# A helical minibinder at an acidic site on a B5 domain

A glutamate, set on a helix among several aspartates, gives this site its character. Beside that acidic patch lie a loop bearing tyrosine, arginine and serine, and a stretch of mostly nonpolar surface. The target is the B5 domain of the phenylalanine--tRNA ligase beta subunit from Methanoculleus marisnigri, and the binder is a 68-residue miniprotein that meets it with two helices.

Target sequence: LAPAERVVSVAECSRLLGLSLTPQEMAGLLRRMRFDAEPDGDSRVRILVPCYRSDILHDWDIFEDVAIAYGIENFDA

Starting binder: NERLRKAQAFLGVMQFVYGRLQGRHKTAENSGSKEAAAFLQHLIELAAMLIRNHQAIVARLEEEEANQ

All structures and outcomes here are computed predictions, with no binding measurements behind them. Each variant is made from the best design so far, called the parent, and is compared with it. Edits always refer to the binder.

## The rim and the target's loop

The first variant carries Arg3Met, replacing an arginine early in helix 1 that has no lasting contact with the target. The binder is predicted to bind more loosely than its parent. Methionine finds no steady partner either, while binder Arg24 loses its salt bridge to target Asp61, and binder Leu46 and Leu50 leave target Ile68. Removing a positive charge may weaken attraction to an acidic target, but contacts at the edited position do not explain the result.

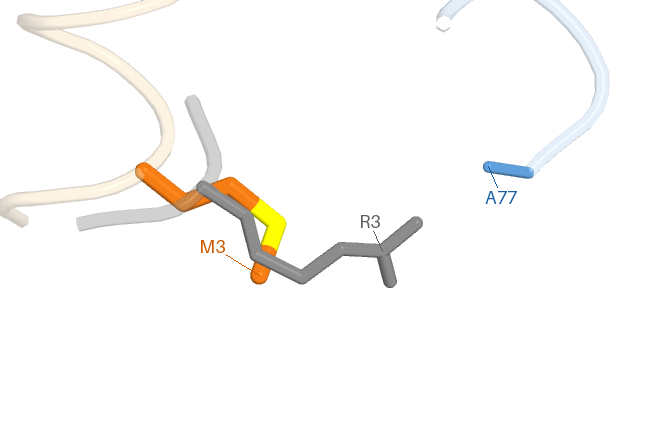
Arg3Met near target Ala77, with the old side chain in gray, the new one in orange and the target in blue. Dashes in these pictures mark polar contacts in a single prediction; the text goes by what most predictions agree on, which may be fewer bonds.

Ala36Met lengthens a helix 2 residue that only grazes target Tyr52, Ser54 and Asp55. With this edit introduced, predicted affinity falls. The methionine rests against target Arg53 and Asp55, but binder Arg24 gives up its salt bridges to target Asp61 and Asp65. Extra bulk against the loop may shift the binder enough to spoil charge pairing nearby.

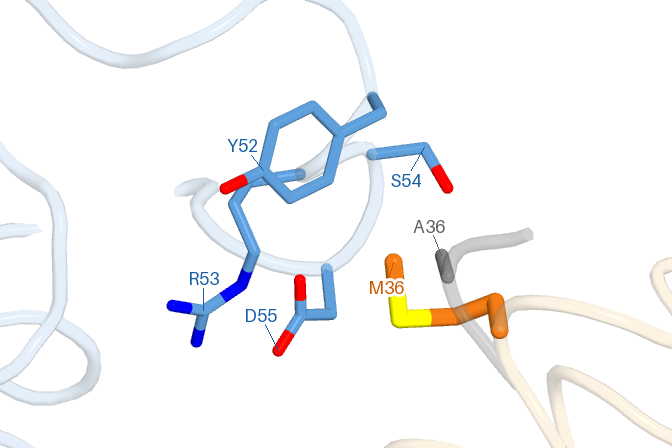
Ala36Met beside target Tyr52, Arg53, Ser54 and Asp55.

## The face of the target's helix

Phe10Met removes a helix 1 ring that lies on target Ala67, Tyr70 and Gly71. Introduced into this binder, it is a neutral change for modelled binding, and the parent stays. Of those partners methionine keeps only Tyr70, while binder Arg3 gains a salt bridge to target Asp76. A flexible hydrophobic chain seems an adequate substitute, perhaps helped by gains elsewhere.

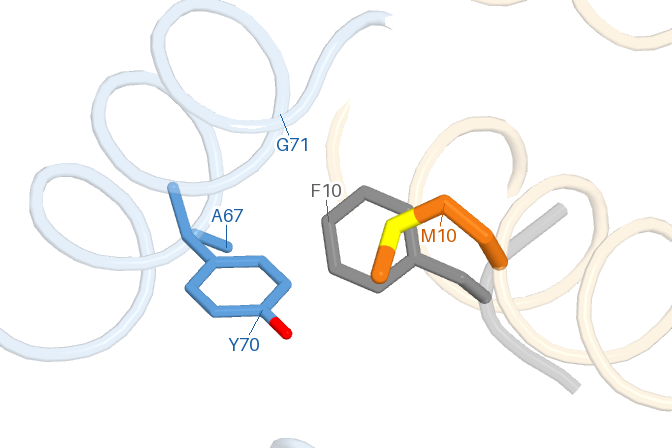
Phe10Met with target Ala67, Tyr70 and Gly71.

Val17Lys puts a long, charged side chain in the middle of helix 1, where valine touches target Glu64 and Ile68. In the prediction, this variant looks like a far worse binder than the parent. It has no reliable placement on the target, so its contacts cannot be read. Although a nearby glutamate might seem to invite lysine, the space probably suits a compact, nonpolar group.

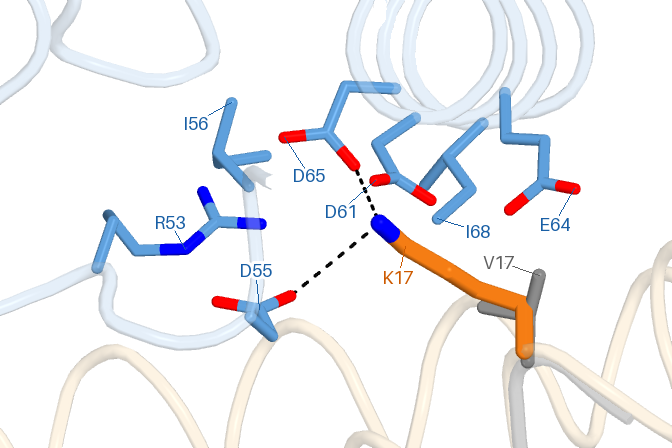
Val17Lys, with the parent laid onto the new pose, among target residues including Asp55, Asp61, Glu64, Asp65 and Ile68.

Glu35Gln and Leu50Arg come together on helix 2. The glutamate leans on target Tyr52, and the leucine covers target Ile68, Gly71 and Ile72. Predicted affinity after these edits stands far below that of the parent, and the binding arrangement becomes uncertain. Forcing a charge onto a nonpolar patch is a plausible cause, though the pair does not separate the effects of its edits.

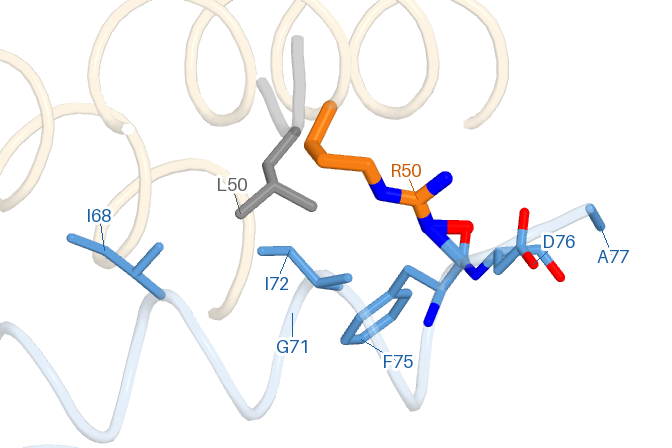
Leu50Arg with target Ile68, Gly71, Ile72 and Phe75.

Arg20Tyr and Arg24Tyr replace neighboring arginines on helix 1. Both form salt bridges with target Asp61 and Glu64, and binder Arg24 also pairs with target Asp55 and Asp65, despite lying near the like charge of target Arg53. This binder is expected to be far looser than its parent. No dependable complex emerges. Tyrosine can donate a hydrogen bond but cannot balance a carboxylate's charge, so the acidic patch probably needs at least one of these arginines.

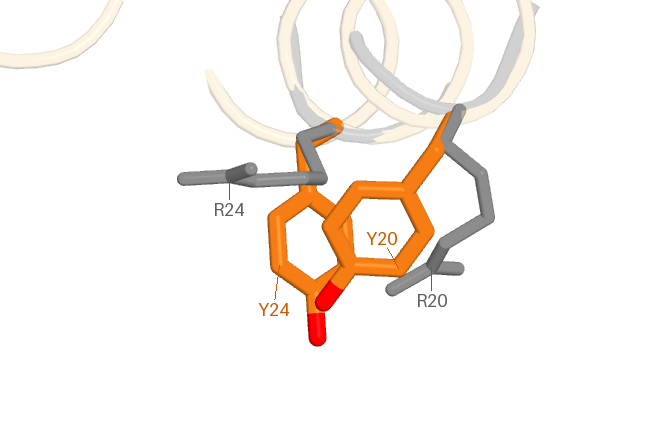
Arg20Tyr and Arg24Tyr, with the parent laid onto the new pose and no target residue close enough to be drawn.

The next variant combines Met14Leu, at a helix 1 contact with target Ala67, and Leu50Arg, again over target Ile68, Gly71 and Ile72. With both introduced, computed affinity falls steeply, and the binder cannot be placed with confidence. Leu50Arg is common to this variant and the earlier pair, which strengthens the suspicion against it, although Met14Leu may contribute.

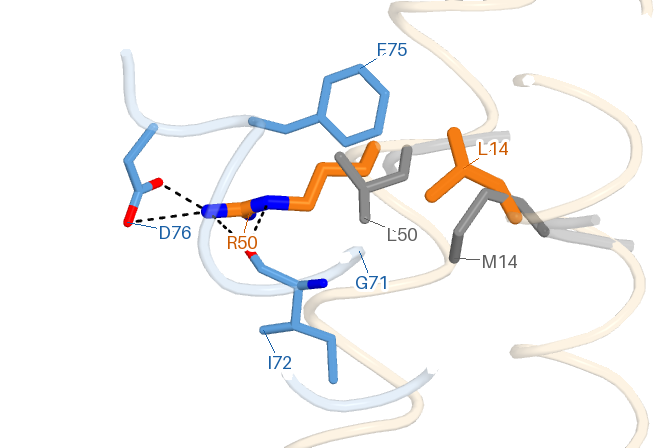
Leu50Arg and Met14Leu, with the parent laid onto the new pose, near target Gly71, Ile72, Phe75 and Asp76.

Val13Ile adds one carbon to a helix 1 side chain that rests on target Leu17. In this binder, the edit is a slight setback for predicted binding. Isoleucine keeps the same partner, while target Ile68 gains contact with binder Met14 and loses it with binder Leu50. The larger branch may nudge the helices without adding useful packing of its own.

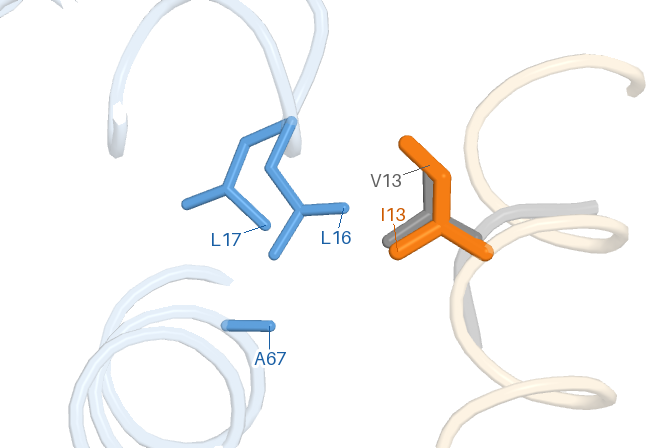
Val13Ile with target Leu16, Leu17 and Ala67.

Phe10Leu replaces the ring over target Ala67, Tyr70 and Gly71 with a branched aliphatic group. As modelled, the variant looks like neither a better nor a worse binder than the parent, which is still the starting design. Leucine touches target Tyr70 and Phe75, and binder Met14 moves from target Ala67 to Ile68 and Phe75. Together with the methionine variant, this suggests that binder position 10 accepts several sizeable hydrophobic shapes.

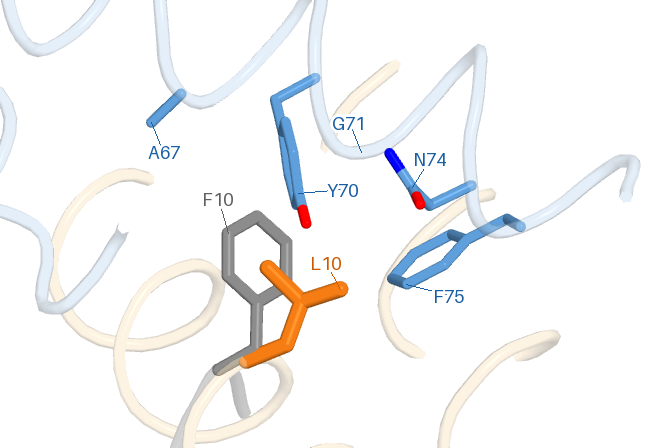
Phe10Leu with target Ala67, Tyr70, Gly71, Asn74 and Phe75.

## Where the target's loop meets its helix

Leu43Lys places a charge in the middle of helix 2, where leucine contacts target Met33 and Ile68. Predicted affinity after this edit stands above that of the parent, and the variant becomes the new parent. Lysine still lies against target Ile68 and now forms salt bridges with target Asp55, Glu64 and Asp65. On helix 1, binder Val17 and Arg20 gain contact with target Trp60, while binder Arg24 lets go of target Asp65 and is no longer close to target Arg53.

Lysine appears to suit this boundary between nonpolar and acidic surface, because its hydrocarbon stem can do some of leucine's packing while its amine reaches the carboxylates. That benefit seems to outweigh its own proximity to target Arg53.

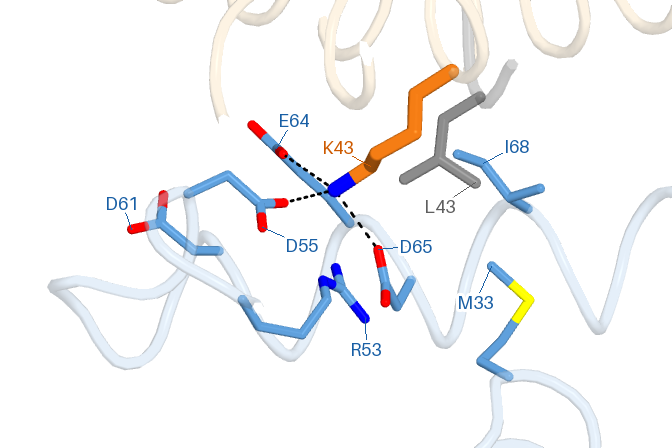
Leu43Lys among target Met33, Arg53, Asp55, Asp61, Glu64, Asp65 and Ile68.

Glu35Gln, at the contact with target Tyr52, is now paired with Ala59Lys, at a helix 2 position with no steady partner. The binder is predicted to be on par with its parent, and neither edit is kept. Glutamine stays on target Tyr52 and adds a hydrogen bond to target Ser54, while the lysine makes no lasting contact. The apparent tolerance of Glu35Gln here points further toward Leu50Arg as the trouble in their earlier pairing.

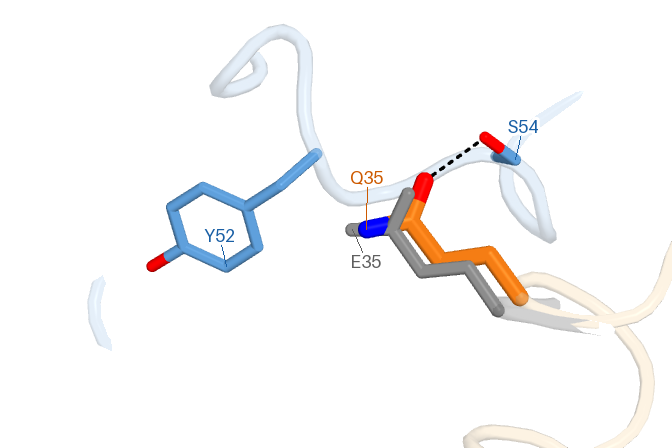
Glu35Gln beside target Tyr52 and Ser54.

Ser33Asp and Phe39Ile alter the binder's connecting loop and helix 2. In this parent the serine has no steady contact, and the phenylalanine lies against target Arg53. With the pair introduced, modelled affinity rises, and both edits are carried forward. The aspartate only brushes target Ser54, the isoleucine settles against target Asp55, and binder Ala36 gains a backbone hydrogen bond to target Ser54. Binder Glu35 leaves target Tyr52. A smaller side chain at position 39 may let helix 2 sit better against the loop, but the credit belongs to the pair.

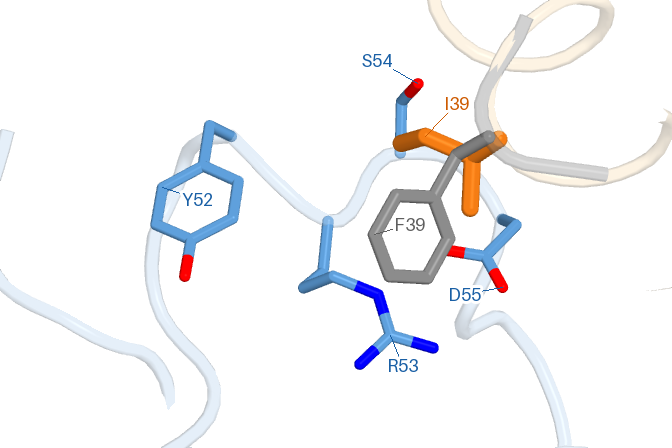
Phe39Ile with target Tyr52, Arg53, Ser54 and Asp55.

Leu21Tyr enlarges a helix 1 residue touching target Glu64, while Ile39Leu reshapes the contact with target Asp55. Introduced together, they are a large setback for predicted binding. The model offers no trustworthy arrangement to inspect. Tyrosine may crowd the salt bridges around target Glu64, or leucine's different branching may fit the loop poorly, and this variant cannot distinguish the two.

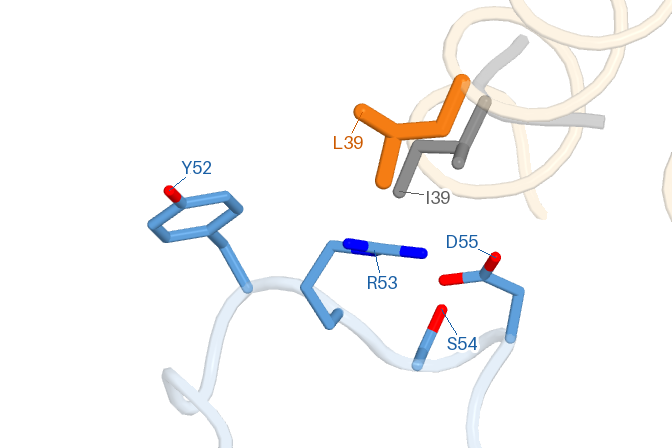
Ile39Leu with target Tyr52, Arg53, Ser54 and Asp55.

## The nonpolar flank and the target's tail

Val13Ile returns, this time with Asn53Glu on helix 2. The valine contacts target Leu17, and the asparagine contacts target Phe75. In the prediction, the variant looks like a worse binder than the parent. Both new residues keep those partners, but packing is lost elsewhere, including that of binder Phe10 on target Ala67 and binder Arg20 on target Glu64. Val13Ile was slightly unfavorable alone in the starting design, and another negative charge facing an acidic target may add to the cost.

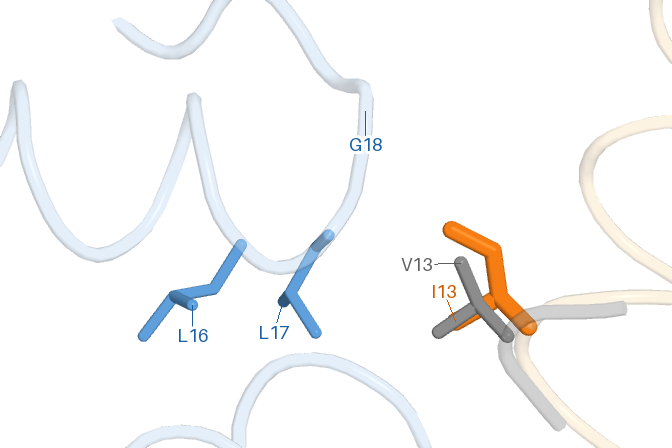
Val13Ile with target Leu16, Leu17 and Gly18.

His54Leu replaces a polar ring on helix 2 that scarcely reaches target Gly71. Computed affinity after this edit stands above that of the parent, so the leucine is carried forward. It packs against target Phe75, as binder Phe10 and Ile57 now do, while binder Met49 and Asn53 release that ring. Binder Phe10 also reaches target Leu19. The likely gain is a more complete hydrophobic enclosure for the phenylalanine in the target's tail.

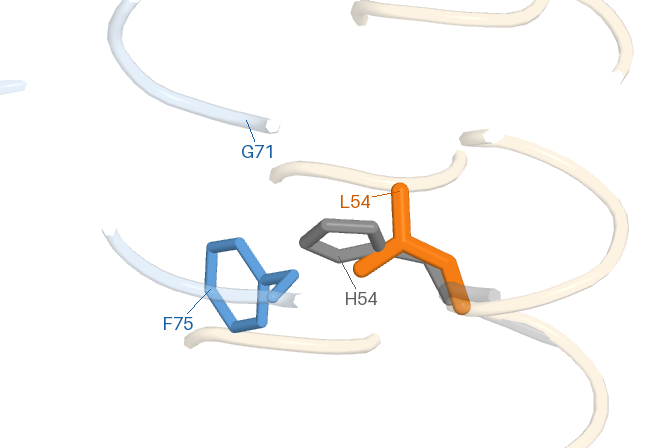
His54Leu with target Gly71 and Phe75.

## Around the central glutamate and the loop

Leu21Ser shortens the helix 1 residue resting on target Glu64, and Asp33Tyr changes the loop residue that skims target Ser54. The binder is expected to hold about as tightly as its parent, which is retained. Serine hardly reaches target Glu64, and tyrosine has no steady partner. Binder Arg24 loses its salt bridge to target Glu64, while binder Asn53 gains a hydrogen bond to the backbone of target Phe75. These changes may offset each other, and neither replaced side chain seems indispensable.

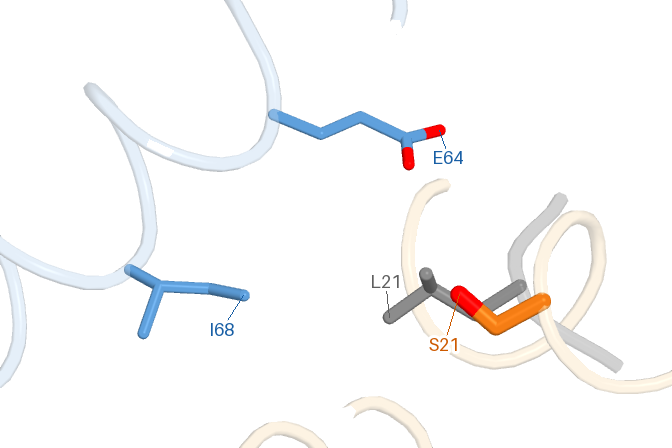
Leu21Ser with target Glu64 and Ile68.

Val17His brings a polar ring to the position where valine now contacts target Trp60 and Glu64. With it introduced, predicted affinity falls. Histidine touches target Leu16, Leu17 and Glu64, but binder Phe16 loses target Trp60, binder Phe10 loses target Leu19, and binder Arg20 no longer packs against target Glu64. As with lysine here, a larger and more polar side chain probably disturbs the seating of helix 1.

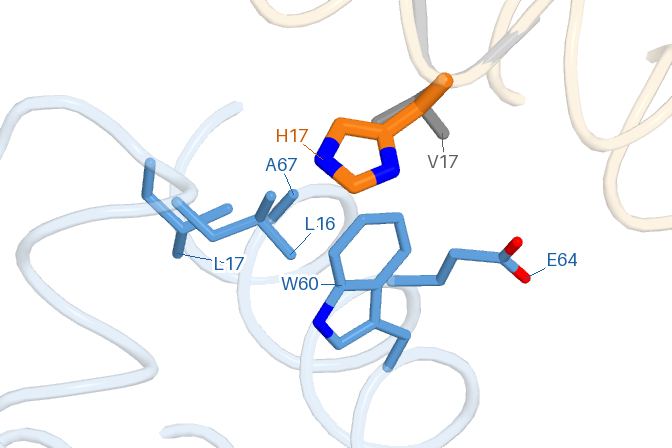
Val17His among target Leu16, Leu17, Trp60, Glu64 and Ala67.

Met14Val shortens the side chain on target Ala67, and Glu35Leu replaces one that now only grazes target Tyr52 and Ser54. Introduced into this binder, the pair is neutral for predicted binding and is not kept. Valine has no steady contact, leucine lies on target Tyr52, and binder Ala36 loses its backbone hydrogen bond to target Ser54. Either both positions are tolerant, or a gain at one masks a loss at the other.

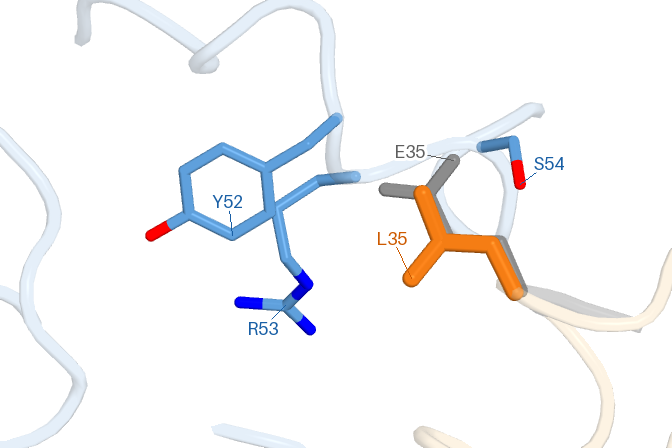
Glu35Leu with target Tyr52, Arg53 and Ser54.

## The interface as a whole

The best design in the series carries Ser33Asp, Phe39Ile, Leu43Lys and His54Leu. It is predicted to bind far better than the starting design, and its interface is modelled with confidence.

Final binder: NERLRKAQAFLGVMQFVYGRLQGRHKTAENSGDKEAAAILQHKIELAAMLIRNLQAIVARLEEEEANQ

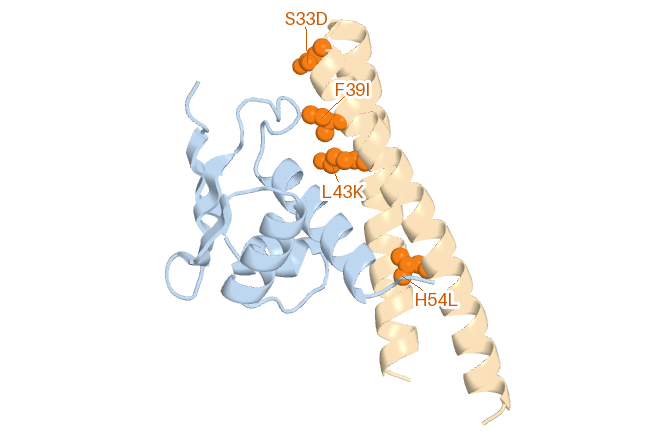
The whole final complex, with the target in pale blue, the binder in pale orange and the side chains that differ from the start as orange spheres.

At the acidic patch, the predictions favor long, positively charged side chains. Binder Arg20 and Arg24 pair with target Asp61 and Glu64, and binder Lys43 pairs with target Asp55, Glu64 and Asp65. Placement matters as much as charge: binder position 17 also borders target Glu64, yet does best with valine, which fits against target Trp60. Valine is slightly preferred to isoleucine at binder position 13 as well.

On the nonpolar flank, they favor binder Leu50 over target Ile68, Gly71 and Ile72, and binder Leu54 joining Phe10 and Ile57 around target Phe75. Leucine and methionine also serve at position 10, at least in the starting design. Against the target's loop, they favor a small residue at binder position 36 and the combination of binder Asp33 and Ile39, while position 35 appears permissive.

The predictions weigh against larger polar residues at binder position 17, added bulk at 36 and exchanging both central arginines for tyrosine. Arginine at 50 and, less certainly, tyrosine at 21, leucine at 39 and glutamate at 53 are suspect, though each appears only alongside another edit. Even binder Arg3, which has no steady partner, is predicted to serve better than methionine against this acidic target.